Tuning a nanobody against a Myrnavirus AAA domain protein

Our target is a NadR/Ttd14 AAA domain-containing protein from Myrnavirus: MTLVKVALTGTHGVGKTFIVDNVAALALNEGWQVNIVYSPTRRVKKLGAAYGMKNNMDGDWHFQWHVMSQTQLRAWEAEEYLTEFSSAPDAPKLIIGDRCLWDPCAYTADLLHRIAATSIASADAHRRKNLLEDVYRLGHLTASTDTFWDRVFFKPHHPDHLTPDPDRLDDRDYQLAVEKRFEEILEGRDVGRLDIDRNVAVDELWKWISDQAS

Our starting nanobody, numbered sequentially along its chain, is: QVQLQESGGGLVQAGSSLRLACAATGSGYIITVMGWYRQAPGKQRGMVAIILDSGDANYADSVKGRFTISRDNAKNTVYLQMNSLKPEDTATYYCHAVAYDPNLPVNLVTAYWGQGTQVTVSS

This is the structural model for those sequences.
Amino acid sequence: MTLVKVALTGTHGVGKTFIVDNVAALALNEGWQVNIVYSPTRRVKKLGAAYGMKNNMDGDWHFQWHVMSQTQLRAWEAEEYLTEFSSAPDAPKLIIGDRCLWDPCAYTADLLHRIAATSIASADAHRRKNLLEDVYRLGHLTASTDTFWDRVFFKPHHPDHLTPDPDRLDDRDYQLAVEKRFEEILEGRDVGRLDIDRNVAVDELWKWISDQAS
Amino acid sequence: QVQLQESGGGLVQAGSSLRLACAATGSGYIITVMGWYRQAPGKQRGMVAIILDSGDANYADSVKGRFTISRDNAKNTVYLQMNSLKPEDTATYYCHAVAYDPNLPVNLVTAYWGQGTQVTVSS
């Protein structure tokens, strides 16, 4: 039985979901069973709102902590389901993550970078910053020691998406700031680097995955 | 369960155009990818074009520039506009969808297929 486990990591807007969905479709056509591990962000936002937790882009430490915890659990559940409850136990199996633990680490690092750039002196602001630092350290340690994924792939931004536009420039600036945090935390790590062209990245990733079955 | 119904196939002369349509029905699933595959006699089923719910599309090299895929998310319908048809485009064309049940704790994706519609391009 072949089981391949890969995750895509990188800033928002770089085409990770496009790559994940296309590779999943290719694998399904070749007779693979596929489980996609999507980010828990939407679920954490929904439940957090119902129970009074802030769930916006303000970077609440509480939100990041839940995202980190649920990201690993969902990955484990994906393997359990494919290996213990599969309807085709002899088929090759793919687990593909649209984000991994490095993603909430990078977004938390960006929040800390932004806090460091401001002069906030209130006791509440210091507690928030300290809690974000604790969440970052725990997430980074967990990601650094995690052996779940056979390979993690970083998807860099595409430079042709830097079209001048007031709203899109603000989105681009945020995208690039977060990408800088990814580059910093992944430096020196054994992480694959996908092509900037998402169509080429699909072919690269599928070739790597299918080579593991042969 | 997701069910797929194709329409629009037929017999045409080379250089002509055809438009295929495929409607997806069913509840309780999220459809992430729709598209078209084709199979000529004695050959393996191959991807022609797929499209995400975002409208992002991917094409086989053999049809780039001639075929255009589009998607109406409100109707869960995918279309394939086939221009400049060649005899080598002759095949059974299958509608394809990838979907998962959002109520499960995991995102086990499943491929769904239509019954196929014949496209025949005569010289």

Every structure and binding outcome here is computed, and none is measured.

1. We begin with D56->E and N107->R. In the binder's CDR2, D56 lies against target F18 and forms a salt bridge with R198. In CDR3, N107 makes backbone hydrogen bonds to target N35 and I36 and touches Y38. Carrying these mutations, the binder is greatly improved in predicted binding and becomes the running best. E56 keeps the salt bridge, while R107 holds I36 and Y38 but loses the N35 bond. These contacts don't explain the gain.

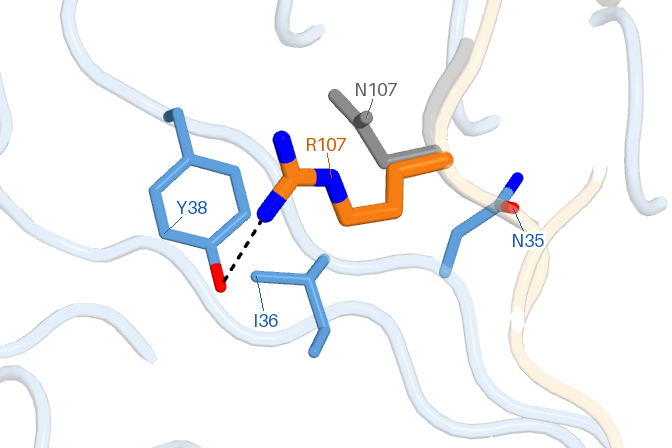
N107->R beside target N35, I36 and Y38, with the old side chain gray, the new one orange and the target's residues blue. Dashes in these pictures mark polar contacts in a single prediction; only those that persist from model to model count as bonds in the text.

2. Consider I50->E, V98->I and L108->T. I50, in CDR2, rests on target N22; in CDR3, V98 meets A25 and L28, and L108 contacts N35. Relative to the running best, predicted affinity is lowered. I98 keeps its partners and T108 hydrogen-bonds to N35, but E50 only grazes N22 and A25. A charge without a partner may be the cost.

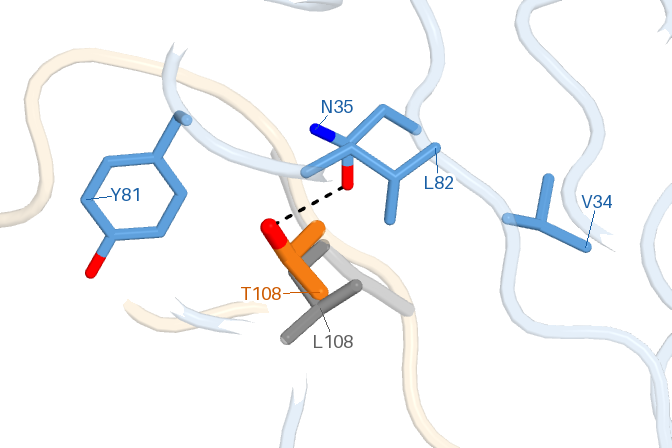
L108->T near target V34, N35, Y81 and L82.

3. Now take E56->D, A57->E and V98->L. E56 pairs with target R198, its neighbor A57 brushes F18, and V98 sits against A25 and L28. This sequence is predicted to bind far more loosely, and it finds no reliable placement. Aspartate at 56 served in the starting design, so suspicion falls on the added charge at 57 or the larger side chain at 98.

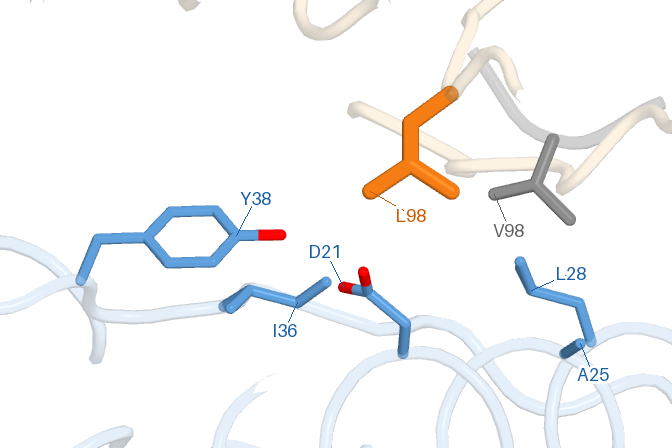
V98->L among target D21, A25, L28, I36 and Y38.

4. Next come V98->I and R107->M. V98 touches the target helix at A25 and L28, while R107 lies along I36 and Y38. We drop this variant, as its predicted binding is much worse. Both new residues keep the old partners, including the backbone bond to I36, so the contacts leave the loss unexplained.

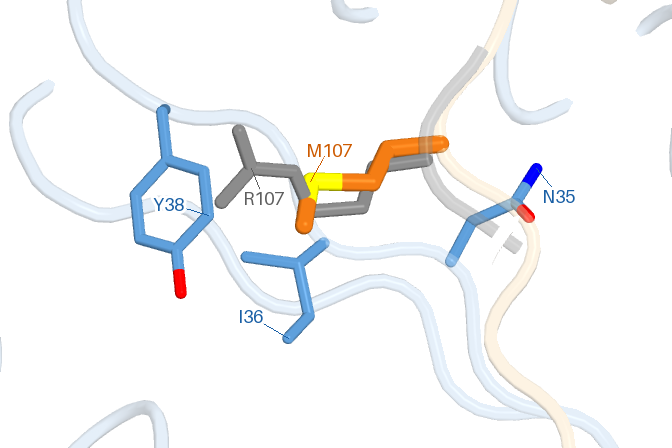
R107->M beside target N35, I36 and Y38.

5. This step makes H96->Y and V109->F in CDR3. H96 skims target A25; V109 nestles among L28, V34 and I36 and pairs its backbone with V34. With these mutations, predicted binding is severely impaired against the running best, and the binder's position becomes uncertain. A hydrophobic niche that suits valine may lack room for a phenyl ring, though Y96 adds bulk too.

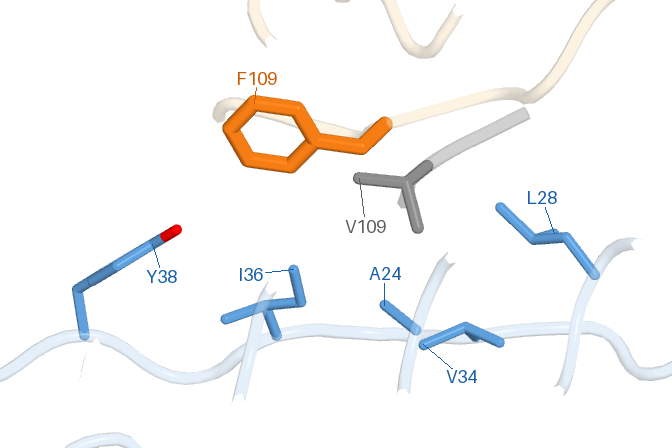
V109->F, overlaid on the earlier pose, with target A24, L28, V34, I36 and Y38.

6. Consider I50->L and E56->R. I50 contacts target N22, and E56 touches F18 while pairing with R198. Predicted affinity is sharply lowered, and no dependable complex emerges. Charge reversal is the likely cause, since it sets an arginine facing the target's arginine, but we cannot separate it from the change at 50.

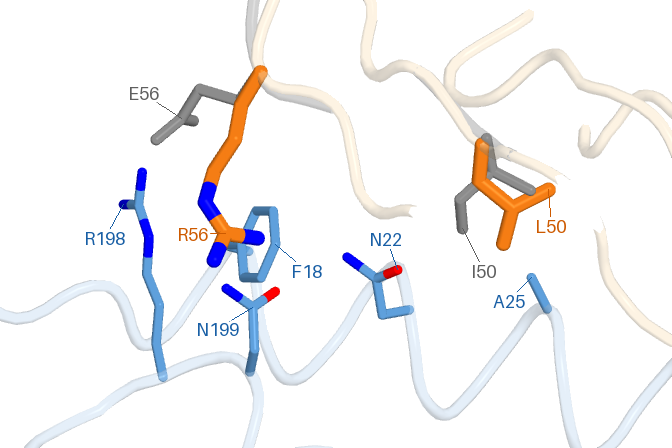
E56->R and I50->L, overlaid on the earlier pose, with target F18, N22, A25, R198 and N199.

7. We turn to N58->Q and A111->H. N58, in CDR2, touches target F18 and hydrogen-bonds to N22, while A111, in CDR3, leans on L28. The resulting sequence is expected to bind much more loosely, with no settled binding mode. Both side chains grow, so the amide may overshoot N22, or the histidine may crowd L28.

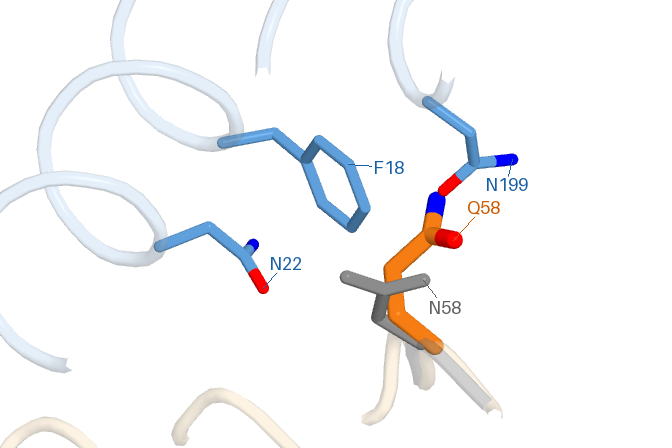
N58->Q, overlaid on the earlier pose, with target F18, N22 and N199.

8. Here we have A57->V and R107->L. A57 is at the edge of target F18, and R107 bonds to the I36 backbone and touches Y38. This variant is dropped for far worse predicted binding. We have no trustworthy structure to inspect, and although both replacements are branched and hydrophobic, we cannot tell which matters.

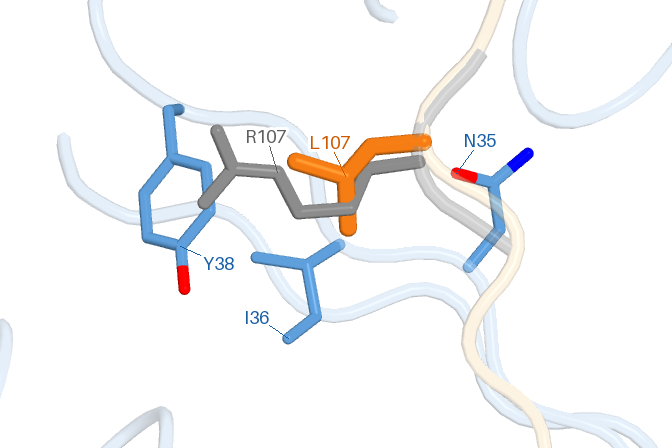
R107->L beside target N35, I36 and Y38.

9. Take A57->I, N58->F and L108->I. The first two positions flank target F18, with N58 also bonding to N22, and L108 bonds to N35 through its backbone. Carrying these, the binder is heavily impaired in predicted binding and cannot be placed with confidence. Phenylalanine cannot replace the amide's hydrogen bond, and the added bulk at 57 and 58 may crowd F18.

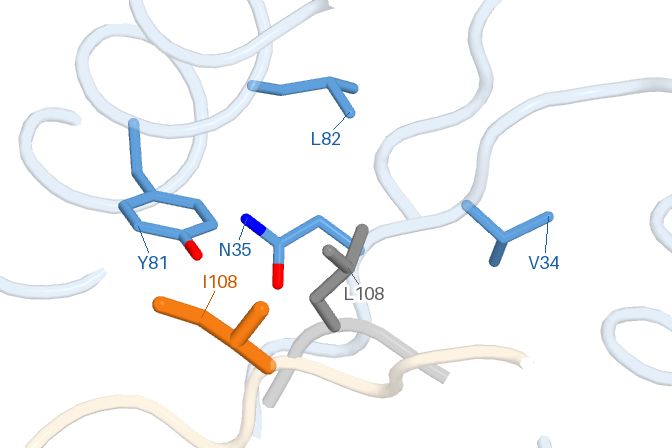
L108->I near target V34, N35, Y81 and L82.

10. Consider E56->F, A57->G and L104->I. E56 supplies the salt bridge to target R198, A57 brushes F18, and L104, in CDR3, rests against Y81. Computed affinity falls far below the running best, and the docking is unresolved. As in step 6, the acid facing R198 is gone, which is a plausible cause among these mutations.

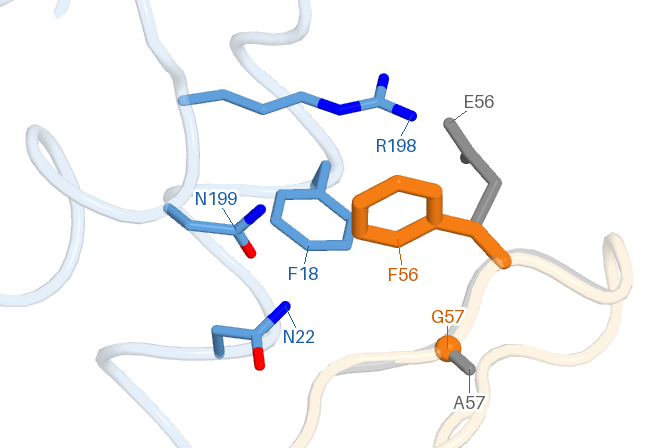
E56->F and A57->G, overlaid on the earlier pose, with target F18, N22, R198 and N199.

11. Now we make P105->N, R107->D and L108->P, all in CDR3. P105 grazes target Y81, while R107 and L108 make backbone bonds to I36 and N35, respectively. This sequence is predicted to bind far more loosely, without a credible pose. Proline has no backbone NH and restricts the chain, so moving it from 105 to 108 may distort the stretch that follows the target's strand.

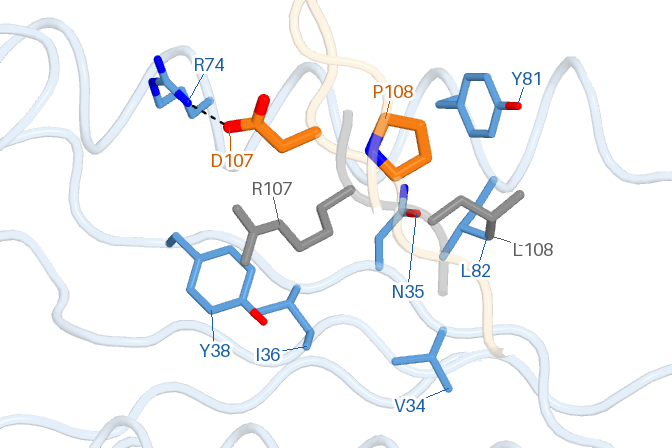
R107->D and L108->P with target V34, N35, I36, Y38, R74, Y81 and L82.

12. The mutations here are L52->E, V109->I and A111->S. L52, in CDR2, lies against target F18 and D21, and V109 and A111 share L28. We drop the variant, which is modelled to bind much worse and has no well-defined position. E52 would put an acid near D21 and remove a hydrophobic partner from F18, though the changes around L28 may also contribute.

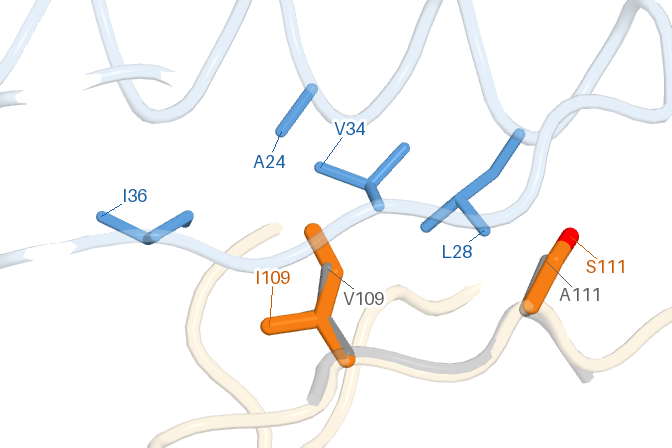
V109->I and A111->S with target A24, L28, V34 and I36.

13. Next are P105->S, R107->Y and A111->V, whose old residues lie by target Y81, along I36 and Y38, and against L28. With them, predicted binding is strongly impaired. The binder shifts to another site, where Y107 meets target L112, E133, Y136 and R137, hydrogen-bonding to the last, and V111 touches A116. These new contacts apparently cannot make up for the original strand pairing.

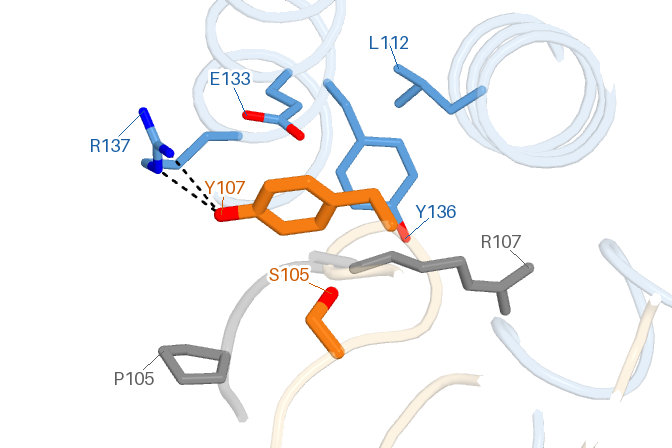
R107->Y and P105->S, with the old binder overlaid on the new pose, beside target L112, E133, Y136 and R137.

14. Consider V106->T and L108->M. V106 sits between target N35 and the helix bearing E77 and Y81, while L108 contacts N35. Predicted affinity is raised, and this becomes the running best. T106 keeps a valine-like shape against the helix and adds a hydrogen bond to N35. M108 now reaches Y81 and L82, a hydrophobic patch suited to its flexible chain. Either change, or both, could supply the gain.

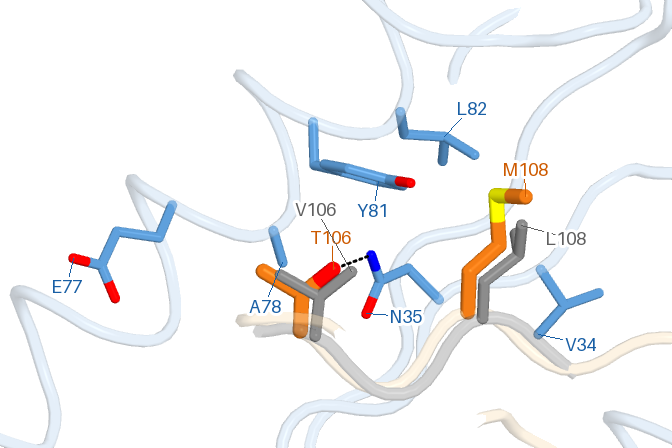
V106->T and L108->M with target V34, N35, E77, A78, Y81 and L82.

15. We try R107->D with V109->M. R107 now makes backbone bonds to both target N35 and I36, and V109 sits among L28, V34 and I36. The sequence is predicted to bind much more loosely than the running best. D107 gains a salt bridge to target R74 but no longer lies snugly against I36, and M109 trades L28 for Y38. Binder N58 and P105 also lose contacts. The lost packing seems to outweigh the new charge pair.

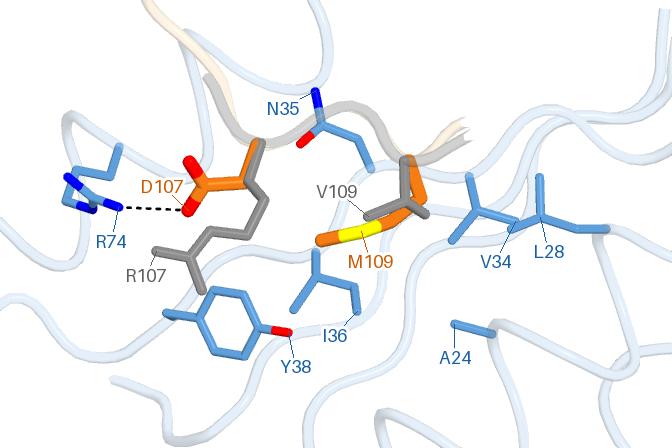
R107->D and V109->M with target A24, L28, V34, N35, I36, Y38 and R74.

16. Take I50->T, E56->D and R107->T. I50 rests on target N22, E56 pairs with R198, and R107 follows N35, I36 and Y38. This variant is a keeper, with better predicted binding, and it becomes the running best. T50 hydrogen-bonds to N22 as binder N58 lets go of it. D56 keeps the salt bridge and fits against R198, and T107 preserves the strand contacts. A small hydroxyl plausibly suits the N22 amide, though no mutation is tested alone.

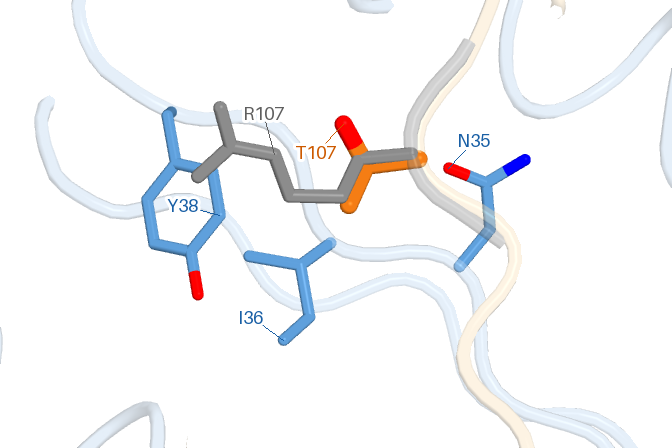
R107->T beside target N35, I36 and Y38.

17. Now come T50->G and T107->Q. T50 hydrogen-bonds to target N22, and T107 bonds to N35 and I36 while lying against I36 and Y38. Carrying these mutations, the binder is greatly impaired in predicted binding. G50 makes no lasting contact, although N58 recovers its bond to N22. Q107 keeps the backbone bonds but loses the close fit to I36, and framework R45 loses its hydrogen bonds to target N29. The gap left by glycine and the looser fit may both contribute.

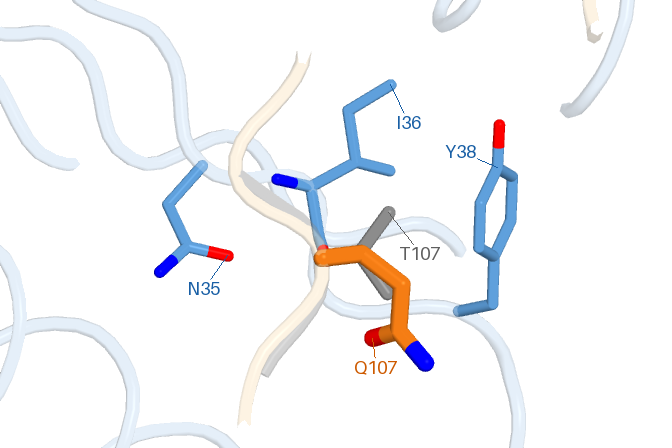
T107->Q beside target N35, I36 and Y38.

The best design overall is that of step 16, which has a confidently modelled interface and is predicted to bind far better than the start. It carries I50->T, V106->T, N107->T and L108->M, with 56 back at aspartate: QVQLQESGGGLVQAGSSLRLACAATGSGYIITVMGWYRQAPGKQRGMVATILDSGDANYADSVKGRFTISRDNAKNTVYLQMNSLKPEDTATYYCHAVAYDPNLPTTMVTAYWGQGTQVTVSS

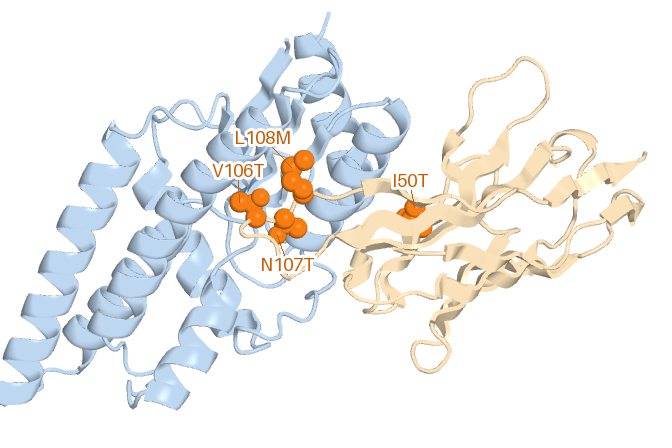
The final complex, with the target pale blue, the binder pale orange and the side chains that differ from the start as orange spheres.

So what does this target want? Our mutations always came in groups, so the preferences at single positions are inferences. The predictions favor a CDR3 that runs along the target's V34 to I36 strand, held by backbone hydrogen bonds from binder 107 and 109. They favor threonine at 106, bonding to target N35 while touching the neighboring helix, and methionine at 108 against Y81 and L82. Threonine, arginine and asparagine at 107 each sit against I36 and Y38 in a running best, but those contacts alone do not ensure good predicted binding. Around target A25 and L28, the predictions favor keeping the binder's small, nonpolar V98, V109 and A111.

In CDR2, they favor threonine at 50 for target N22, leucine at 52 for F18, and an acid at 56 for R198, with A57 and N58 left alone. Binder V33 against target D21, and framework Y37 and R45 against N29, complete the interface.

They argue against losing the acid at 56, adding acids at 50 or 52, emptying position 50, putting proline at 108, and enlarging the residues around target L28. A new salt bridge or hydrogen bond is no guarantee of a predicted gain when existing packing is lost to make it.